Scientist: The target is a DUF2653 family protein, or possibly one domain of it: MSLTVLSMDEIINAICLHMAERKGVQATDVQVELSWEEDTGYTAEVWTQGRSQYIVESNIIEAILRYLHTEYNIRAYREDVRLELDEEITAVVHG

The starting binder is a nanobody, numbered sequentially along its chain: QLQLVESGGGLVQPGGSLRLSCEASGFTVVSYVMGWYRQAPGKQRELVAFITRVGWTEYADSVKGRFTISRDNAKNTVYLQMNSLRPEDTAIYYCAKVQGFKAGVPADDYIYWGKGTPVTVSS

Modelled complex:
């Protein structure tokens, strides 16, 4: 069992990289607003080329897992990731 | 200036209990994910338990139901209560502060380790 914590900035970076690959744009062209609401939980608004879309917690976790694997060679599973909100949104990854 | 000091280790018989303490200085334990790791001779260091900033706790399968991690924010201290100890729990136990990933920061800098406190479970 390993233990890793991603800051809000790292989660946003993970989403930027994930969405840039899927949309065929540069990561620096992606803007992300990560938020939490009681009714919807964790979501991100992702802006590319003058359009936006929302992604939900499962998509955010997928981006985190891919980021950990591709950038750090860390293998983790969905059940190993917990998003938490204190002063900011963070991800606690164990496994 | 940053320091983690573990205590409470020692020799105990199987079925016994120990409480490990980790007193932190240079930072506040409530502001970080804090963990206990252990390393038995000839084995890799493994995570035993952790407590997050919001108080969520998790345990290795091998210790679930026997060990409890907790913290006392007024004393800036993290505890590991170890009950029903077994010979396979014999290890050096380390307190850890988890610092998190940042772009361009090597993985080795994610965790700040204490010096460790030895625990021996033997008849």
């Amino acid at each position: 069992m390993s233990l890793t914590v991603l800051s809000m900035d790292e989660i946003i970076n993970a989403i930027c990289l994930h969405m840039a690959e899927r949309k065929g744009v540069q990561a620096t062209d992606v803007q992300v607003e990560l938020s939490w609401e009681e009714d919807t939980g964790y979501t991100a608004e992702v802006w590319t080329q003058g359009r936006s879309q929302y992604i939900v917690e499962s998509n955010i976790i997928e981006a985190i897992l891919r980021y950990l694997h591709t950038e750090y060679n860390i293998r983790a599973y969905r059940e190993d990731v917990r998003l938490e909100l204190d002063e900011e949104i963070t991800a606690v990854v164990h496994g | 200036q940053l320091q983690l000091v573990e205590s409470g280790g020692g020799l105990v018989q199987p079925g016994g209990s120990l409480r490990l303490s980790c007193e932190a200085s240079g930072f506040t334990v409530v502001s970080y994910v804090m963990g206990w790791y252990r390393q038995a001779p000839g084995k890799q260091r493994e995570l035993v338990a952790f407590i997050t900033r919001v108080g969520w706790t998790e345990y290795a399968d091998s210790v679930k139901g026997r060990f409890t991690i907790s913290r006392d924010n007024a004393k800036n201290t993290v505890y590991l209560q170890m009950n029903s100890l077994r010979p396979e729990d014999t290890a050096i136990y380390y307190c850890a502060k988890v610092q998190g990933f940042k772009a361009g920061v090597p993985a080795d800098d994610y965790i700040y380790w204490g010096k460790g406190t030895p625990v021996t479970v033997s008849s």

How does it sit on the target?

Colleague: All the structures and binding outcomes here are computed, with no experiment behind them. The binder's Val33 in CDR1, Leu47 in the framework and Val98 in CDR3 cover the target's N-terminal stretch around Leu3. In CDR2, Phe50 lies against target Leu3, Val92 and His94, while Thr52, Arg53, Val54 and Trp56 face the target's charged Arg82, Glu84 and Asp86. In CDR3, Phe101 makes a backbone hydrogen bond with target Val5 and reaches toward the helices.

Scientist: Is the F50E variant, altered in CDR2, predicted to be the better binder?

Colleague: No, it is predicted to be far worse. Phenylalanine covers target Leu3, Val92 and His94, whereas the glutamate variant has no reliable pose. Burying a charge on that largely nonpolar patch is probably costly. The starting design remains the running best.

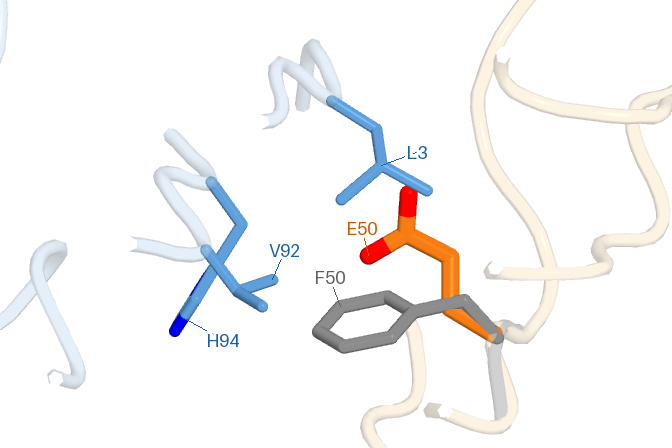
F50E is overlaid on the earlier pose, with the old side chain gray, the new one orange, and target Leu3, Val92 and His94 blue. The close-ups each come from a single predicted structure, whose polar contacts are dashed; the text goes by what most predictions agree on, which may be fewer bonds.

Scientist: Does V30R, in CDR1, compromise binding relative to the running best?

Colleague: No, it is a predicted improvement. Valine makes no consistent contact, while the longer, positive arginine forms a salt bridge with Asp86 in a target loop. That pairing likely explains the gain, and V30R is carried forward.

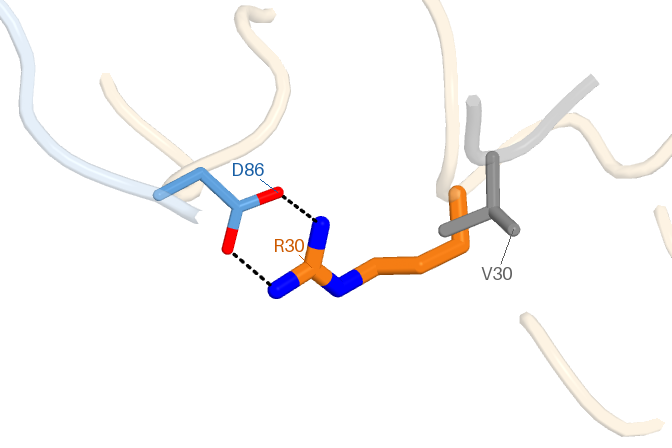
V30R is shown with target Asp86.

Scientist: Could you say whether Y110R with I111T, both in CDR3, is a favourable change?

Colleague: It is predicted to be neutral. Binder position 110 trades a glancing contact with target Tyr72 for equally faint ones with Leu3 and Thr4, and position 111 loses its light touch on Leu3. Elsewhere, binder Phe101 and Ala103 pick up packing on target Glu10 and Tyr72, respectively. Both substituted positions seem peripheral, and neither change is kept.

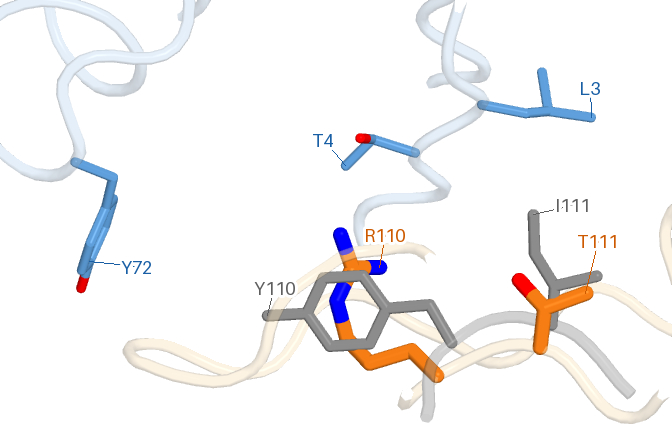
Y110R and I111T are shown with target Leu3, Thr4 and Tyr72.

Scientist: Does W56N, in CDR2, enhance binding?

Colleague: No, it reduces predicted binding. Tryptophan rests against target Arg82, and with asparagine the binder cannot be placed with confidence. The small amide may be unable to replace that packing, so the running best stands.

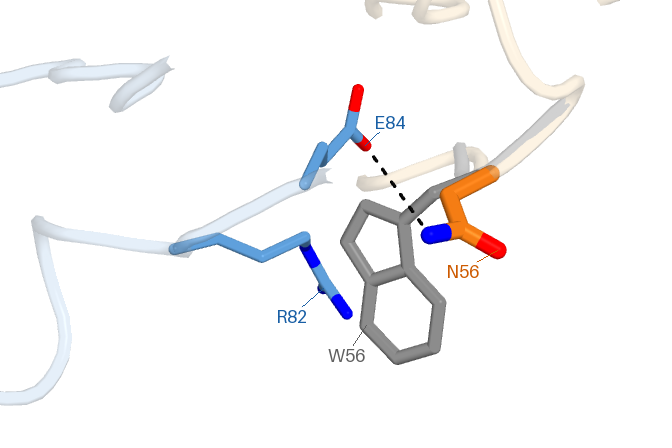
W56N is shown with target Arg82 and Glu84.

Scientist: Is the variant with W56R in CDR2 and G100P in CDR3 predicted to bind better?

Colleague: Yes, it is predicted to be better. Binder Arg56 still packs against target Arg82, despite their like charges, and adds a salt bridge to Glu84. Where glycine only grazes target Val5, proline packs against Val5 and Ser7, and may stiffen the loop. Binder Ala103 also gains a backbone hydrogen bond to target Glu10, while binder Val33 loses contact with Leu3. This step cannot divide the credit between the substitutions, and both join the running best.

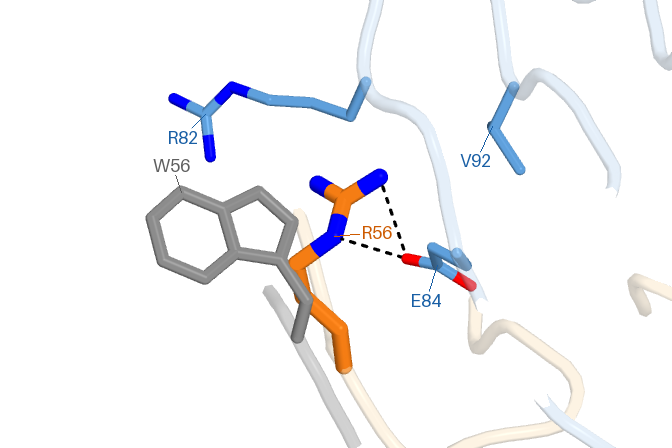
W56R is shown with target Arg82, Glu84 and Val92.

Scientist: Do F50H in CDR2 and A103R in CDR3 compromise binding?

Colleague: Yes, the prediction is that they compromise it severely, and neither is kept. In the running best, Phe50 covers the patch around target Leu3 and Ala103 bonds to target Glu10, but the variant has no dependable pose. Histidine may be too polar, arginine too bulky, or both.

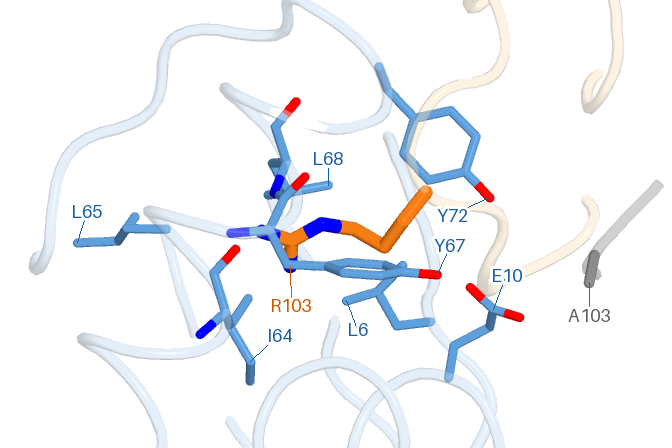
A103R is overlaid on the earlier pose, with target residues including Leu6, Glu10, Leu68 and Tyr72.

Scientist: Would you call K102N, in CDR3, favourable?

Colleague: It is computed to be neither favourable nor harmful. Lysine and asparagine both just brush target Glu10 and Tyr72, suggesting that the positive charge contributes little. The running best keeps Lys102.

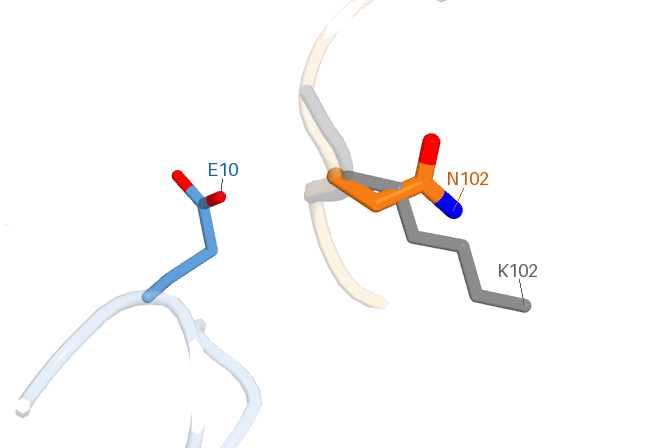
K102N is shown with target Glu10.

Scientist: Do F50S and R53W, both in CDR2, enhance binding?

Colleague: No, they greatly reduce modelled binding. The variant gives up the ring that covers target Leu3, Val92 and His94, along with the arginine that forms salt bridges to target Asp86 and Glu87 in the running best. No trustworthy pose emerges, and either loss could be responsible. Both substitutions are set aside.

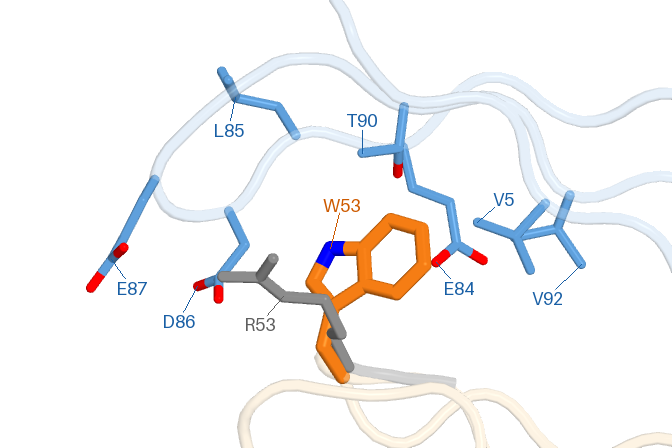
R53W is overlaid on the earlier pose, with target residues including Glu84, Asp86 and Glu87.

Scientist: Is the variant with R30T in CDR1 and F50L in CDR2 predicted to be the better binder?

Colleague: No, it is predicted to be far worse and is dropped. Its placement is uncertain, but threonine cannot replace arginine's salt bridge to target Asp86. Leucine, though hydrophobic, may also fit target Leu3, Val92 and His94 less well than a flat ring. The two effects cannot be separated here.

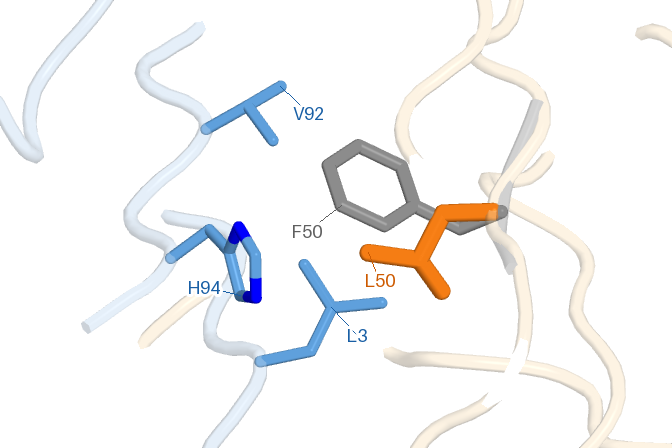
F50L is overlaid on the earlier pose, with target Leu3, Val92 and His94.

Scientist: Does F101V, in CDR3, compromise binding relative to the running best?

Colleague: No, it is a computed improvement. Valine gives up contact with target Ile74 but retains the packing on Thr4, Leu6 and Tyr72 and the backbone hydrogen bond with Val5. Binder Ala103 gains a backbone hydrogen bond to target Tyr72. A smaller, beta-branched residue may suit the strand pairing and let the loop settle against the helix. F101V is carried forward.

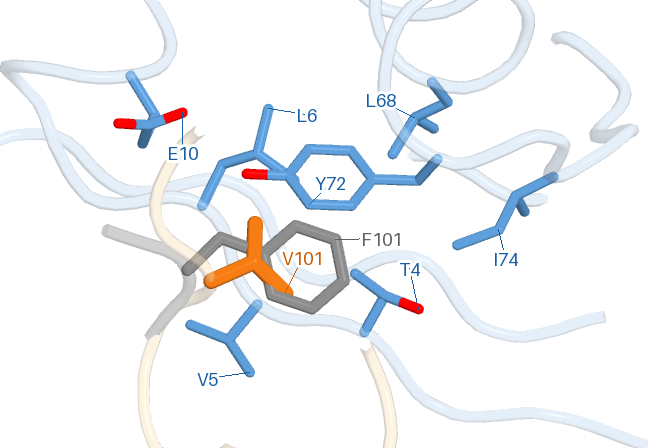
F101V is shown with target residues including Thr4, Val5, Leu6, Tyr72 and Ile74.

Scientist: Could you say whether T52N, in CDR2, is favourable?

Colleague: It is predicted to be strongly unfavourable. Asparagine preserves the hydrogen bond and packing with target Glu84 but loses contact with Val92, and binder Val54 no longer rests on Glu84. Threonine's methyl group probably supplies a close fit that the hydrogen bond alone cannot, so the binder keeps Thr52.

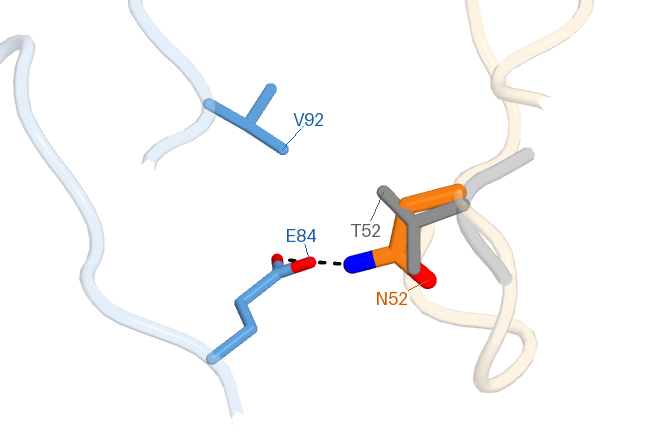
T52N is shown with target Glu84 and Val92.

Scientist: Does K102P, in CDR3, enhance binding?

Colleague: No, expected binding falls sharply, so lysine stays. Both residues make a backbone hydrogen bond to target Tyr72, but with proline, binder Val101 loses its packing on target Thr4. Since asparagine is tolerated here in an earlier step, proline's constraint on the backbone is a likelier cause than the missing charge.

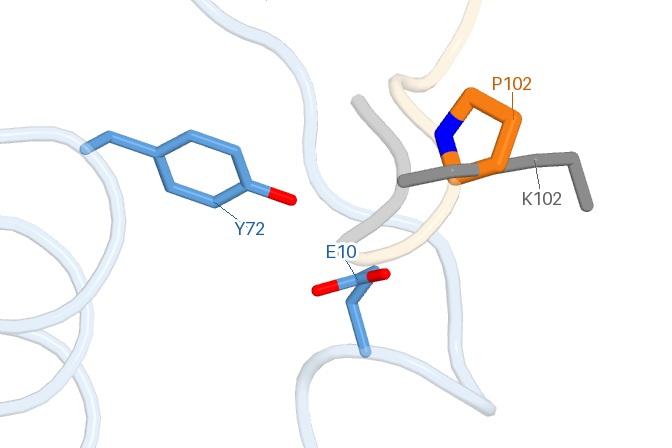
K102P is shown with target Glu10 and Tyr72.

Scientist: Is the R56P variant, altered in CDR2, predicted to bind better?

Colleague: No, it is predicted to be worse. Proline still touches target Arg82 and removes the neighbouring like charge, but it forfeits the salt bridge to Glu84. That loss, perhaps with some backbone strain, seems to outweigh any relief. The running best is unchanged.

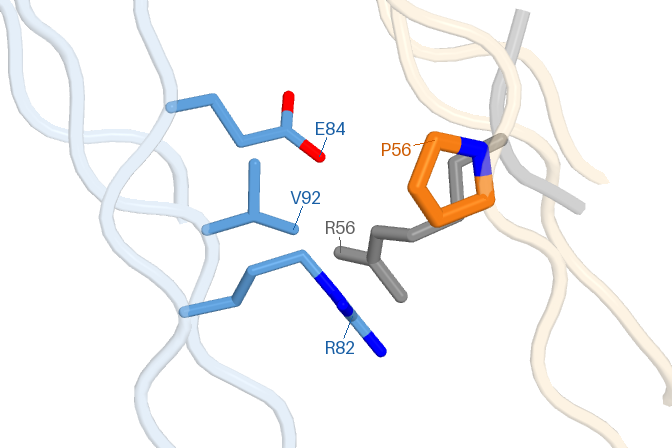
R56P is shown with target Arg82, Glu84 and Val92.

Scientist: Do Q99N and P100V, both in CDR3, compromise binding?

Colleague: Yes, they compromise predicted binding and are not kept. Binder position 99 still skims target Val5, and position 100 still packs against Val5 and Ser7, so the contacts do not explain the result. Losing proline's rigidity is one possibility.

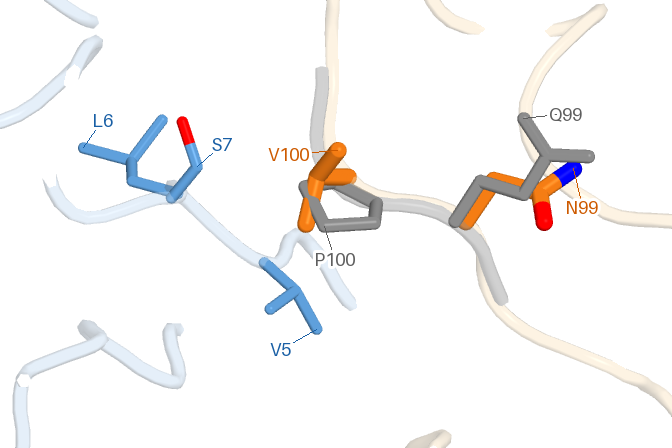
Q99N and P100V are shown with target Val5, Leu6 and Ser7.

Scientist: Would Q99L with P100W, at the same positions, be favourable?

Colleague: No, the pair is computed to be highly unfavourable and is left behind. Glutamine's light contact with target Val5 and proline's fit against Val5 and Ser7 give way to a complex with no well-defined pose. Tryptophan may crowd the target strand, though leucine could contribute too.

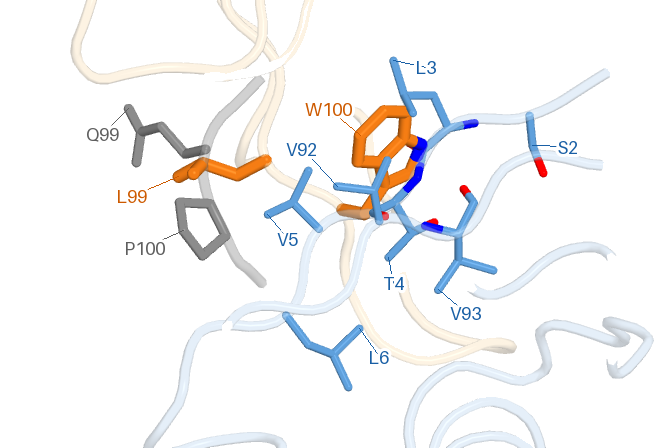
Q99L and P100W are overlaid on the earlier pose, with target residues including Leu3, Thr4, Val5 and Leu6.

Scientist: Does R56K, in CDR2, enhance binding?

Colleague: No, it reduces modelled binding, so arginine stays. Lysine keeps the packing and the like charge beside target Arg82 but lacks the salt bridge to Glu84. A new bridge from binder Glu58 to target Arg82 apparently does not compensate. Arginine's reach and broad guanidinium group seem to matter beyond its charge.

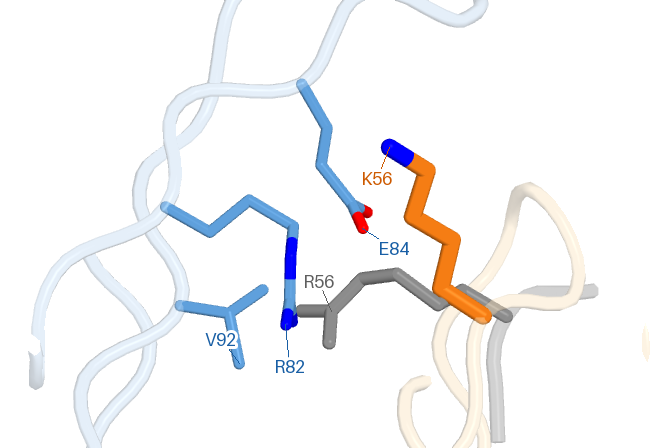
R56K is shown with target Arg82, Glu84 and Val92.

Scientist: Which design ranks highest overall?

Colleague: The one carrying V30R, W56R, G100P and F101V, which is predicted to bind far better than the start and has a confidently modelled interface. Its sequence is: QLQLVESGGGLVQPGGSLRLSCEASGFTVRSYVMGWYRQAPGKQRELVAFITRVGRTEYADSVKGRFTISRDNAKNTVYLQMNSLRPEDTAIYYCAKVQPVKAGVPADDYIYWGKGTPVTVSS

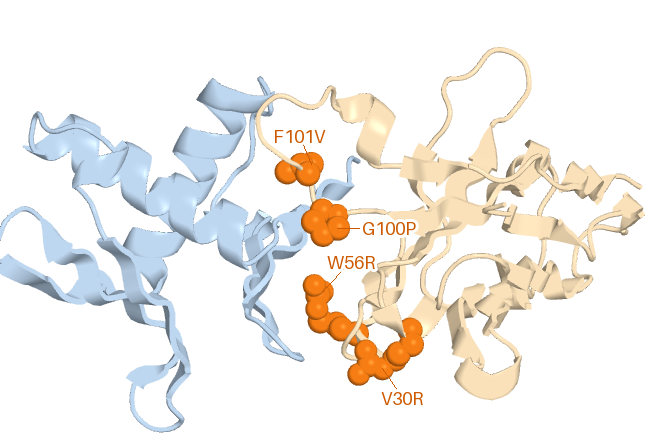
The whole final complex shows the target in pale blue and the binder in pale orange, with side chains that differ from the start as orange spheres.

Scientist: What does this target want from a binder?

Colleague: The predictions favour a nonpolar centre with positive charges beside it. Binder Phe50 covers target Leu3, Val92 and His94, while binder Val33, Leu47 and Val98 pack along the target's N-terminal stretch. Every variant lacking that phenylalanine fares far worse, although only glutamate is tried alone. At the acidic patch, they favour binder Arg30 and Arg53 for target Asp86, and binder Arg56 for target Glu84, where lysine falls short. Binder position 52 suits threonine, which both bonds to Glu84 and packs on Val92.

In CDR3, they favour compact Pro100 and Val101 along the target strand, with backbone hydrogen bonds from binder Val101 to target Val5 and from binder Lys102 and Ala103 to target Tyr72. They argue against a negative charge at binder position 50, asparagine at 52 or 56, proline at 56 or 102 and, less certainly, a bulky residue at 100.